# Changes to an antibody Fv directed at a WYL domain-containing protein

The target was a WYL domain-containing protein from Pseudomonadota.

Target sequence: MNEMSSPVETARSGPPPSPATIFEAIVKQQAVAASYNRGEVTLAPHVIYTRHDEIYVDAITLDRDGRPPKEEKLGAFKLSGLAGLRITPRRFTPSALFDPKDKRYEGTLLMAVEQG

Starting heavy and light chains, each numbered sequentially: VH: EVQLVESGGGLVQPGGSLRLSCAASGFTLSGILMNWVRQAPGKGLEWVGEIFSYKRVITTHYAESVKGRFTISRDDSKNSLYLQMNSLKTEDTAVYYCARQIFAKDSKGTFMNYLDPWGQGTTVTVSS VL: DIVMTQTPLSLSVTPGQPASISCKSSQSLVRGDEYTLLNWVLQKPGQSPQRLIYEVSNRFSGVPDRFSGSGSGTDFTLKISRVEAEDVGVYYCMQSYEGITFGQGTKLEIK

In silico complex, binder last:
Amino acid sequence: MNEMSSPVETARSGPPPSPATIFEAIVKQQAVAASYNRGEVTLAPHVIYTRHDEIYVDAITLDRDGRPPKEEKLGAFKLSGLAGLRITPRRFTPSALFDPKDKRYEGTLLMAVEQG
Amino acid sequence: EVQLVESGGGLVQPGGSLRLSCAASGFTLSGILMNWVRQAPGKGLEWVGEIFSYKRVITTHYAESVKGRFTISRDDSKNSLYLQMNSLKTEDTAVYYCARQIFAKDSKGTFMNYLDPWGQGTTVTVSS
Amino acid sequence: DIVMTQTPLSLSVTPGQPASISCKSSQSLVRGDEYTLLNWVLQKPGQSPQRLIYEVSNRFSGVPDRFSGSGSGTDFTLKISRVEAEDVGVYYCMQSYEGITFGQGTKLEIK
Repeated sequence: MNEMSSPVETARSGPPPSPATIFEAIVKQQAVAASYNRGEVTLAPHVIYTRHDEIYVDAITLDRDGRPPKEEKLGAFKLSGLAGLRITPRRFTPSALFDPKDKRYEGTLLMAVEQG
Repeated sequence: EVQLVESGGGLVQPGGSLRLSCAASGFTLSGILMNWVRQAPGKGLEWVGEIFSYKRVITTHYAESVKGRFTISRDDSKNSLYLQMNSLKTEDTAVYYCARQIFAKDSKGTFMNYLDPWGQGTTVTVSS
Repeated sequence: DIVMTQTPLSLSVTPGQPASISCKSSQSLVRGDEYTLLNWVLQKPGQSPQRLIYEVSNRFSGVPDRFSGSGSGTDFTLKISRVEAEDVGVYYCMQSYEGITFGQGTKLEIK
């Protein structure tokens, strides 16, 4: 980061990330796609919240670089790092790995999937 | 009871600056996606930009036509957001509205993504 | 960068007669769950815009049932079955599929 200075870094691969995209995806329970940490991911976002003055999304990874992961994991993703963030046609149902009562969301939760 | 009121419009020369305000009542701006939309005389509605804010987290996005010249900000103590307009052009002449964006499902499960309420608007005229 | 094109841009209607407004998007507004992210907004004379219809055909509370929306994909229509004096104003289609953009507006007047 300190040695990276590229004028085109912010102009690449689609619109900048907006919380609007995650709000829609959570309400509709649709997967999103993005570039994250130099890889392509398809994510099932379960909750959007704040941590350390950043917006985070906890999501199940459905696909990474064209391949499904070996095991289901609920990961934390920084919204600002989800480059080219967009909604996909792929639907999901909430994972049992997501616990909305987790202490990390106490007082910081913006929106979460409805579990029903 | 939910209301948005814009203010700060006026007459300014090209290259000048203005700051518009949008005061919210009946709800708290924190955690809500807010938008500025403008309407040039005799023309249609044009999206200008958005702001999301919660605690110390702020995100903004802008239409290409205003990027680099306009800045959206907020003041939590006044439950208000602002549009700082710099390097104004005659094309920026418009009525400026703020509007709340809502993401929800109706009782039948139909997805809704819409703007409500809108403020009454404040007029900006950029001419020499 | 979705362009919304409305026709006609102006419409003059005798009270009690129907009105029809067309809106065309430059790309499909359907996501994979079959929701179509097309809304209609009304701006009455001297007033700010107000919500009218969401998701193509669903009226907001308080909107009279003489208003109906239809369409799919890229082609959408707003109809007023019997125009009344209070229906005067400018009607906009609005997409929320990718960002927010509006049609040019259709001004409805009474003959």

Every structure and binding outcome described here came from prediction, and none was measured.

1. Heavy arginine 56 was changed to lysine and light arginine 31 to tyrosine. Heavy Arg56 had formed a salt bridge with target Asp53, while light Arg31 had paired with target Glu24, touched Ile87 and lain near the like-charged Lys28. The predicted verdict was much worse binding. No reliable pose emerged, so the loss could not be traced to either change.

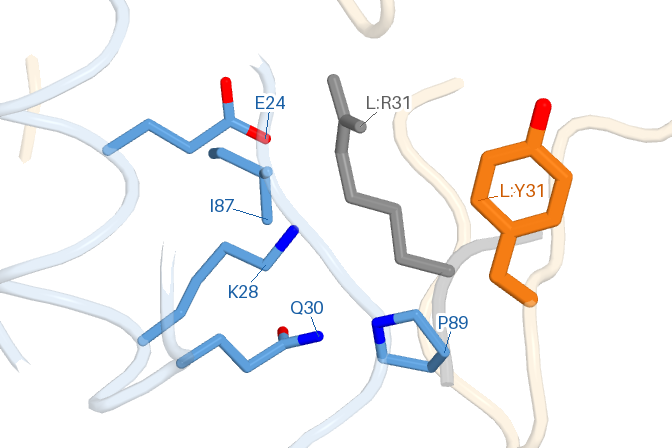
Light arginine 31 (gray) to tyrosine (orange), with target Glu24, Lys28 and Ile87 in blue. Dashes in these pictures mark polar contacts in a single prediction; some don't hold up in repeat predictions, and the text doesn't count them.

2. Heavy tyrosine 54 was changed to arginine and heavy alanine 104 to aspartate. The tyrosine had rested against target Thr50, Thr108 and Leu110 and hydrogen-bonded to the Gly107 backbone; the alanine had grazed target Val27. The modelled variant engaged the target about as strongly as the working design and was not kept. Heavy Arg54 retained the backbone bond and the Leu110 contact, suggesting that the ring was dispensable.

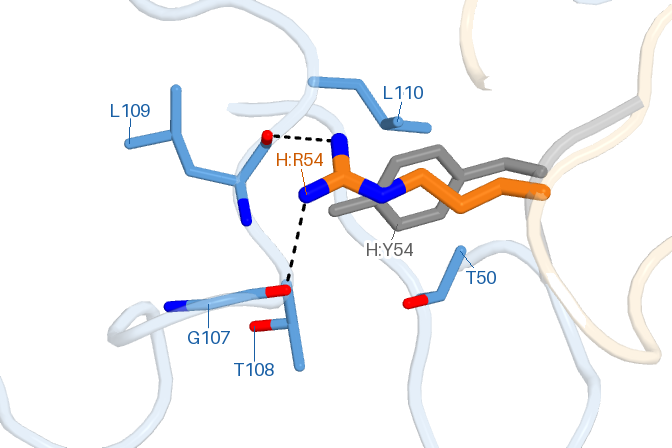
Heavy tyrosine 54 to arginine, with target Thr50, Gly107, Thr108 and Leu110.

3. Heavy glutamate 50, hydrogen-bonded to target Ser18, was changed to tyrosine, and heavy asparagine 113, which had no stable contact, to phenylalanine. With both included, the binder was predicted to underperform the working design. Heavy Tyr50 kept the bond and heavy Phe113 reached target Glu24, Val27 and Lys28, but heavy His61 lost contact with target Ser18. The added bulk may have disturbed the fit.

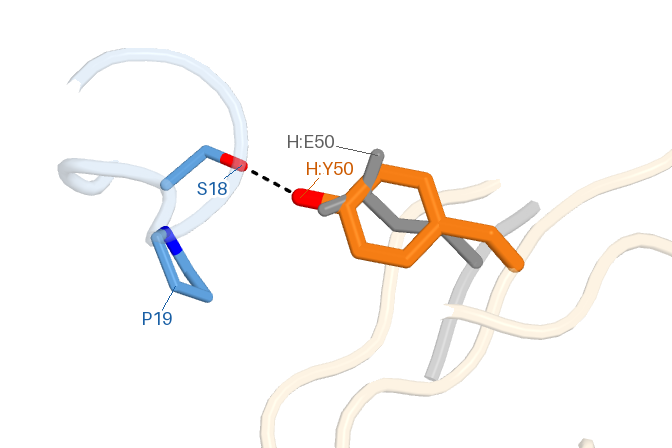
Heavy glutamate 50 to tyrosine, with target Ser18 and Pro19.

4. Heavy leucine 33 was changed to tyrosine and light arginine 31 to threonine. The leucine had lain against target Ala20, and the arginine against target Glu24 and Ile87. The pair was expected to weaken binding greatly, and the variant could not be placed with confidence. Tyrosine may have been too large beside the target helix, although that change was not tested alone.

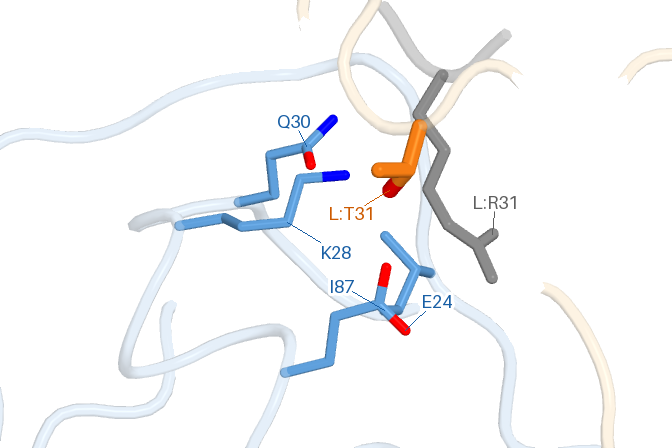
Light arginine 31 to threonine, overlaid on the earlier design's pose, with target Glu24, Lys28 and Ile87.

5. Heavy phenylalanine 111, which had covered target Glu24, Val27 and Lys28, was changed to arginine, and light arginine 31, the salt-bridge partner of that glutamate, to methionine. In the prediction, the variant looked neither better nor worse than the working design, which was retained. Heavy Arg111 touched target Val27 and Lys28 and hydrogen-bonded to the latter's backbone. Light Met31 kept target Ile87, and light Leu37 met target Glu24. These contacts may have offset the lost salt bridge.

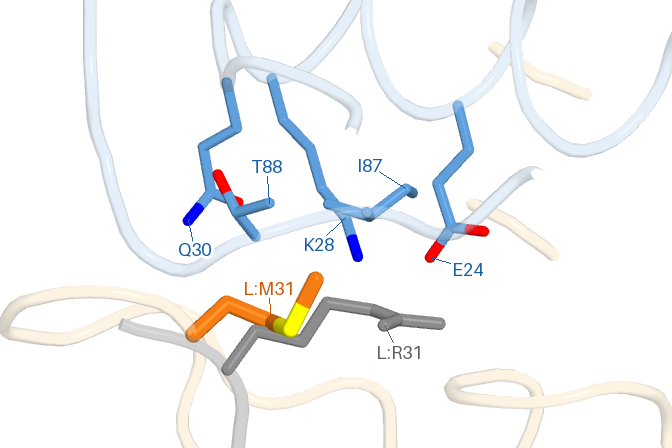
Light arginine 31 to methionine, with target Glu24, Lys28 and Ile87.

6. Heavy threonine 59 was changed to valine and light aspartate 33 to glutamine. The threonine had brushed target Pro19 and Ile55; the aspartate had formed a salt bridge with target Lys28 and touched Gln30. Judged against the working design, the variant's computed hold was far firmer, and both changes were carried forward. Heavy Val59 only skimmed target Pro17, Pro19 and Ile55, and light Gln33 made no lasting contact. However, heavy Lys105 gained a salt bridge to target Glu114, light Tyr35 gained a hydrogen bond to target Glu24, and light Arg31 no longer lay near target Lys28. The benefit may therefore have been largely indirect.

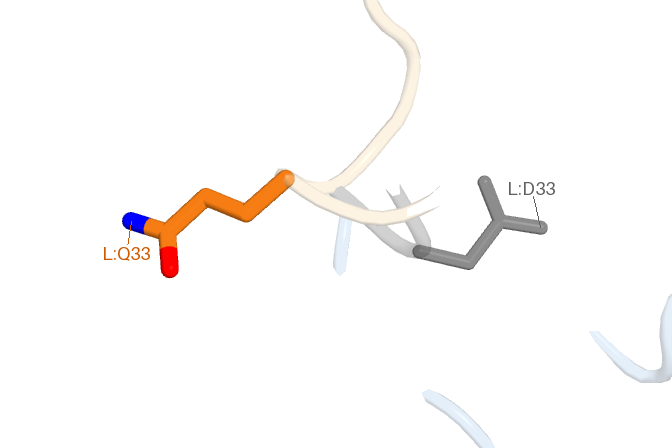
Light aspartate 33 to glutamine, with the earlier binder overlaid on the variant's pose and no target residue near enough to draw.

7. Heavy arginine 56, paired with target Asp53, was changed to asparagine, and heavy alanine 104, at the edge of target Val27, to tyrosine. The computed verdict was that binding worsened sharply. Heavy Asn56 replaced the salt bridge with a hydrogen bond, while heavy Tyr104 scarcely reached the target. Either the lost charge or a bulky ring in CDR-H3 could have been responsible; this step did not separate them.

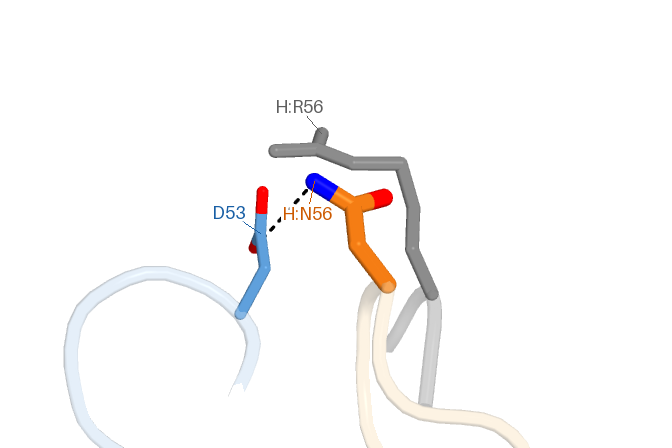
Heavy arginine 56 to asparagine, with target Asp53.

8. Heavy glutamate 50 was changed to leucine and heavy glycine 109 to glutamate. The former had hydrogen-bonded to target Ser18, and the latter had grazed target Lys28. The variant was predicted to engage the target far less strongly than the working design. Neither new residue held a contact. Leucine's inability to bond to the serine hydroxyl may have contributed, as may the loss of glycine's flexibility in CDR-H3.

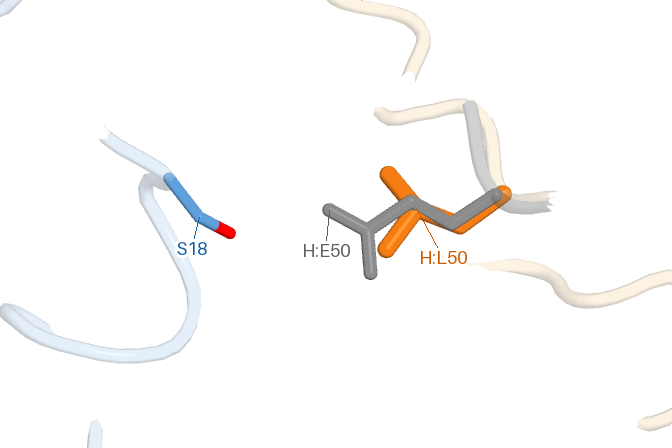
Heavy glutamate 50 to leucine, with target Ser18.

9. Heavy lysine 105 was changed to methionine and light tyrosine 35 to lysine. Heavy Lys105 had touched target Val27 and paired with Glu114; light Tyr35 had hydrogen-bonded to target Glu24 and lain along Lys28 and Gln30. With these changes, the binder was expected to fall far short of the working design. Heavy Met105 kept only the valine contact and light Lys35 had no stable partner, so the two lost polar interactions were a likely cause.

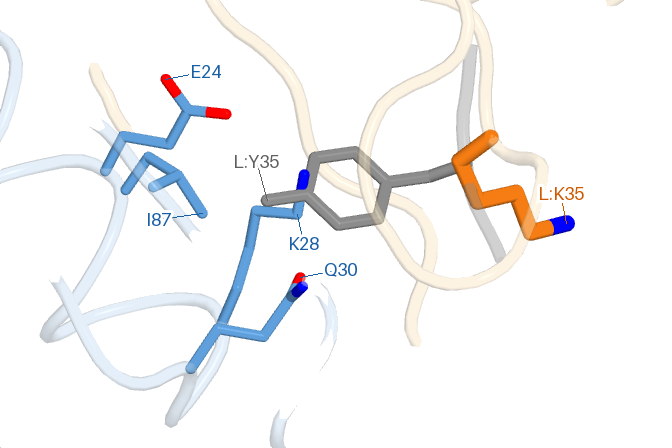
Light tyrosine 35 to lysine, with target Glu24, Lys28 and Gln30.

10. Heavy tyrosine 54 was changed to valine and heavy phenylalanine 103 to tyrosine. The first had contacted target Thr50, Gly107, Thr108 and Leu110, and the second target Ala20 and Phe23. The pair was predicted to weaken binding greatly. Heavy Val54 retained only Thr50. Heavy Tyr103 kept both partners, but heavy Leu33 lost target Ala20, heavy His61 its bond to the target Pro17 backbone, and heavy Lys105 its salt bridge. An added hydroxyl in this nonpolar patch may have shifted the binder, though the valine could also have contributed.

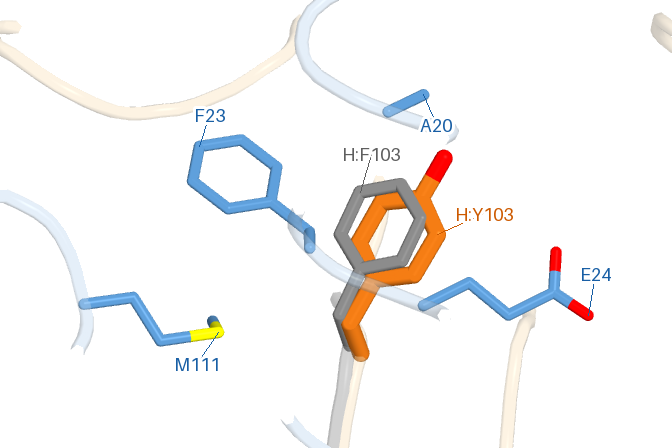
Heavy phenylalanine 103 to tyrosine, with target Ala20, Phe23, Glu24 and Met111.

11. Heavy glutamate 50, bonded to target Ser18, was changed to proline, and heavy arginine 56, paired with target Asp53, to leucine. The modelled variant looked like a worse binder than the working design. Heavy Pro50 made no steady contact, and heavy Leu56 touched the aspartate without a polar bond. Heavy His61 also lost its contacts with target Pro17 and Ser18, and heavy Lys105 its salt bridge, suggesting a loosening that spread beyond the changed sites.

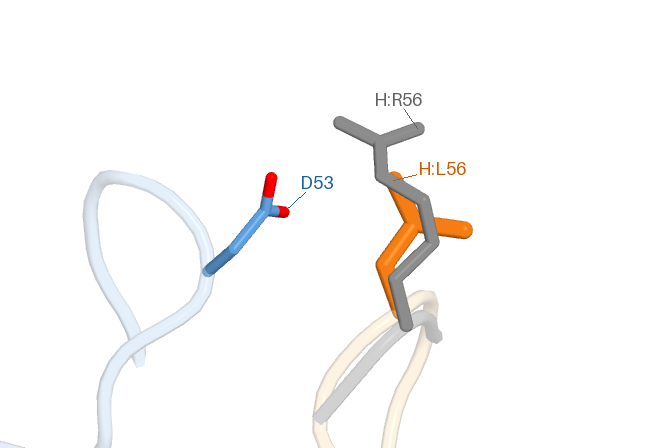
Heavy arginine 56 to leucine, with target Asp53.

12. Heavy phenylalanine 103 was changed to asparagine and heavy phenylalanine 111 to leucine. These CDR-H3 rings had lain along the target helix, the first on Ala20 and Phe23 and the second on Glu24, Val27 and Lys28. Against the working design, the predicted hold was far looser, and no dependable pose was found. Because heavy position 111 had tolerated arginine in step 5, the ring at heavy position 103 seemed the costlier loss.

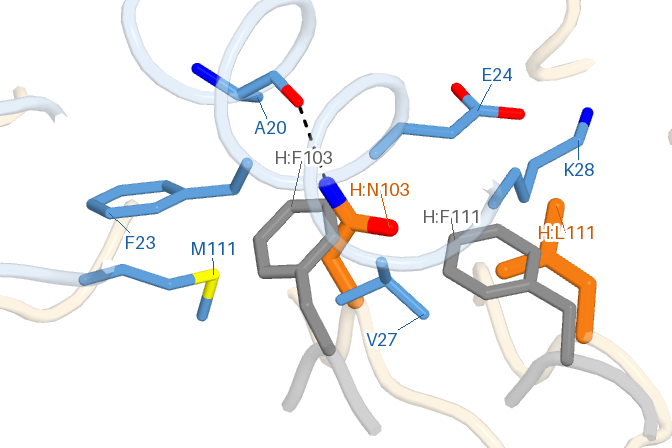
Heavy phenylalanine 103 to asparagine and phenylalanine 111 to leucine, with target Ala20, Phe23, Glu24, Val27 and Lys28.

13. Heavy tyrosine 54 was changed to alanine and heavy arginine 56 to asparagine. The tyrosine had contacted target Thr50, Gly107, Thr108 and Leu110, and the arginine target Asp53. The predicted verdict was improved binding, and both changes entered the working design. Heavy Ala54 only brushed target Thr50 and Leu110, heavy Asn56 hydrogen-bonded to target Asp53, and heavy His61 lost its packing against target Pro16 and its bond to Pro17. These contacts did not explain the gain. Since step 7 had included the same asparagine, that earlier loss probably involved a tyrosine at heavy position 104 or 54.

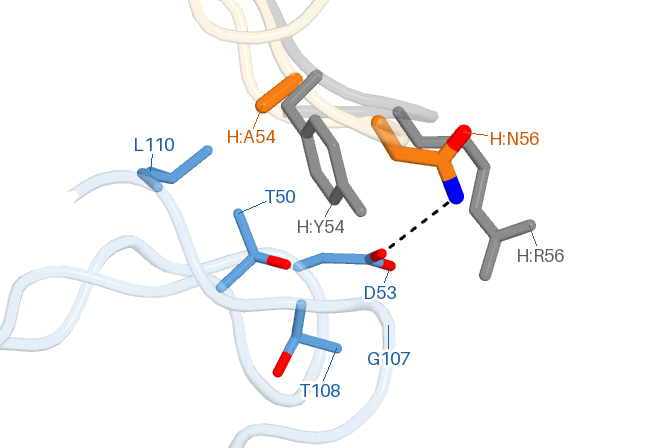
Heavy tyrosine 54 to alanine and arginine 56 to asparagine, with target Thr50, Asp53 and Leu110.

14. Heavy leucine 33 was changed to glutamate and heavy phenylalanine 52 to tyrosine. The leucine had touched target Ala20, and the phenylalanine had sat among target Pro19, Phe23, Ile55 and Leu110. The variant was computed to engage the target far less strongly than the working design, and its pose was uncertain. Both changes added polar groups facing a hydrophobic surface, where shedding water would probably have been costly.

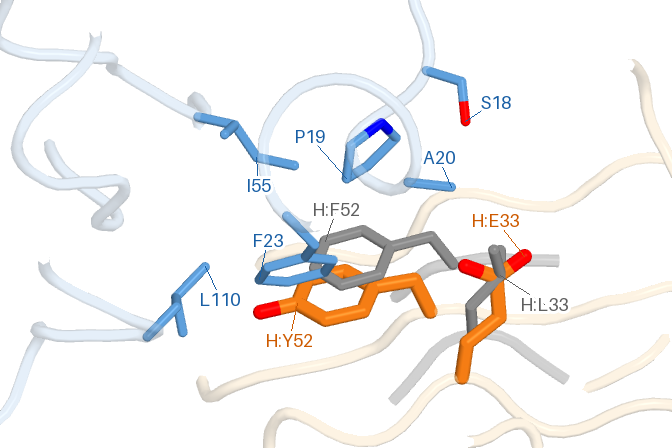
Heavy phenylalanine 52 to tyrosine and leucine 33 to glutamate, with target Pro19, Ala20, Phe23, Ile55 and Leu110.

15. Heavy asparagine 56, hydrogen-bonded to target Asp53, was changed back to arginine, and heavy alanine 104, which had grazed target Val27, to glycine. With both included, the binder was predicted to track the working design closely, and neither was adopted. The salt bridge returned and heavy Gly104 remained peripheral, suggesting that a neutral hydrogen bond served this aspartate about as well as a charge.

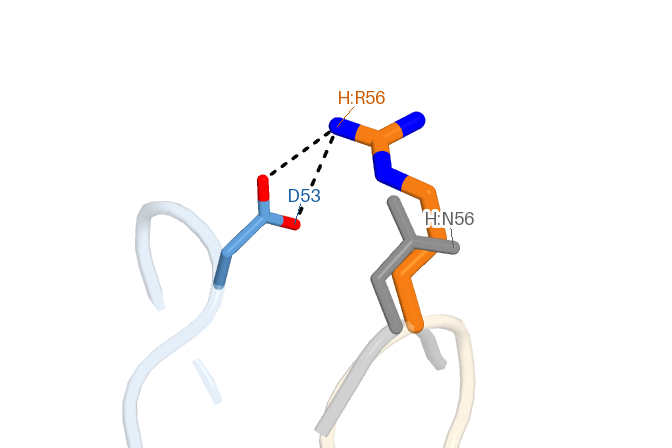
Heavy asparagine 56 to arginine, with target Asp53.

16. Heavy isoleucine 32 was changed to valine and heavy alanine 104 to glycine. The isoleucine had made no stable contact, and the alanine only a faint one with target Val27. The pair was expected to leave binding about as it was, and the working design stood. The contacts at both sites were unchanged, consistent with small trims outside the core of the interface.

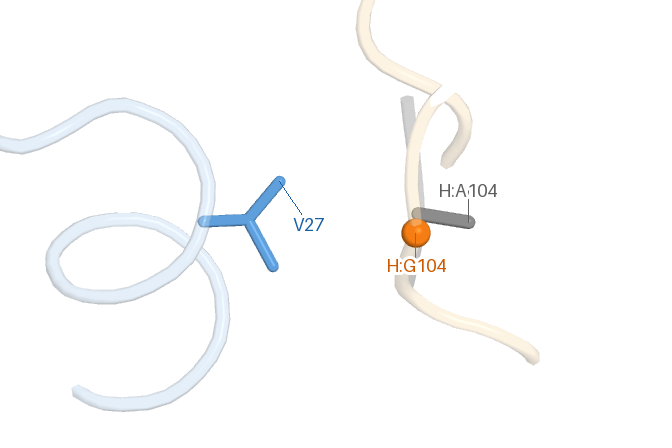
Heavy alanine 104 to glycine, with target Val27.

17. Heavy valine 57 was changed to tyrosine and light glutamate 34 to isoleucine. The valine had rested on target Asp53, Glu54 and Ile55, and the glutamate had formed a salt bridge with target Arg91. Relative to the working design, the modelled hold was far looser. Heavy Tyr57 touched target Ile55 and Leu79 and bonded to the Pro17 backbone, while light Ile34 met target Gln30 and Arg91 without the charge pair. Heavy Glu50 lost target Ser18, heavy Phe52 lost target Leu110, and heavy His61 lost its bond to the target Pro16 backbone. The larger ring may have displaced CDR-H2, compounding the missing salt bridge.

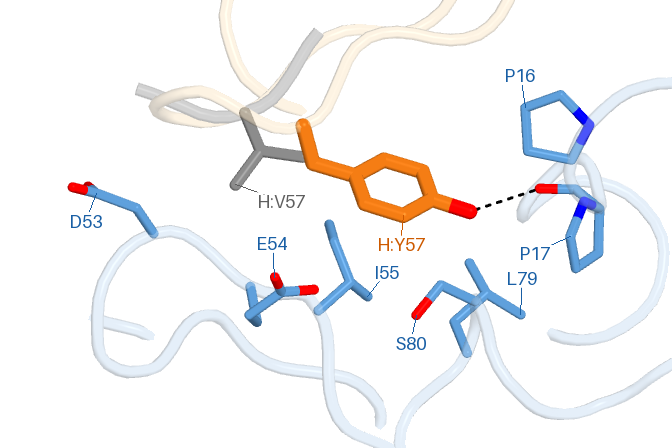
Heavy valine 57 to tyrosine, with target Pro17, Asp53, Glu54, Ile55 and Leu79.

The best design overall came from step 13 and was predicted to bind far better than the start, with a confidently modelled interface. It carried heavy tyrosine 54 to alanine, heavy arginine 56 to asparagine, heavy threonine 59 to valine and light aspartate 33 to glutamine.

Final sequences: VH: EVQLVESGGGLVQPGGSLRLSCAASGFTLSGILMNWVRQAPGKGLEWVGEIFSAKNVIVTHYAESVKGRFTISRDDSKNSLYLQMNSLKTEDTAVYYCARQIFAKDSKGTFMNYLDPWGQGTTVTVSS VL: DIVMTQTPLSLSVTPGQPASISCKSSQSLVRGQEYTLLNWVLQKPGQSPQRLIYEVSNRFSGVPDRFSGSGSGTDFTLKISRVEAEDVGVYYCMQSYEGITFGQGTKLEIK

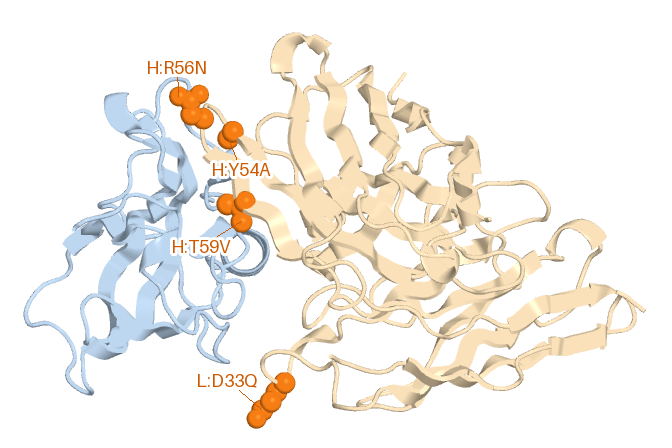
The final complex, with the target in pale blue, the binder in pale orange and side chains that differ from the start as orange spheres.

Because changes came in pairs, preferences at single positions remained inferences. The predictions favored a nonpolar core, with heavy Leu33, Phe52 and Phe103 covering target Pro19, Ala20, Phe23, Ile55 and Leu110, and compact valines at heavy positions 57 and 59. Around it they favored polar partners: heavy Glu50 for target Ser18, heavy His61 for the nearby target backbone, heavy Lys105 for target Glu114, light Tyr35 for target Glu24, and light Glu34 for target Arg91. Neutral glutamine suited light position 33. With alanine at heavy position 54, either asparagine or arginine served at heavy position 56, and heavy Phe111 and light Arg31 tolerated joint replacement by arginine and methionine. The predictions disfavored variants that put hydroxyls, amides or charges into the core, placed tyrosine at heavy position 57 or 104, replaced heavy Glu50, or removed heavy Lys105 and light Tyr35 together.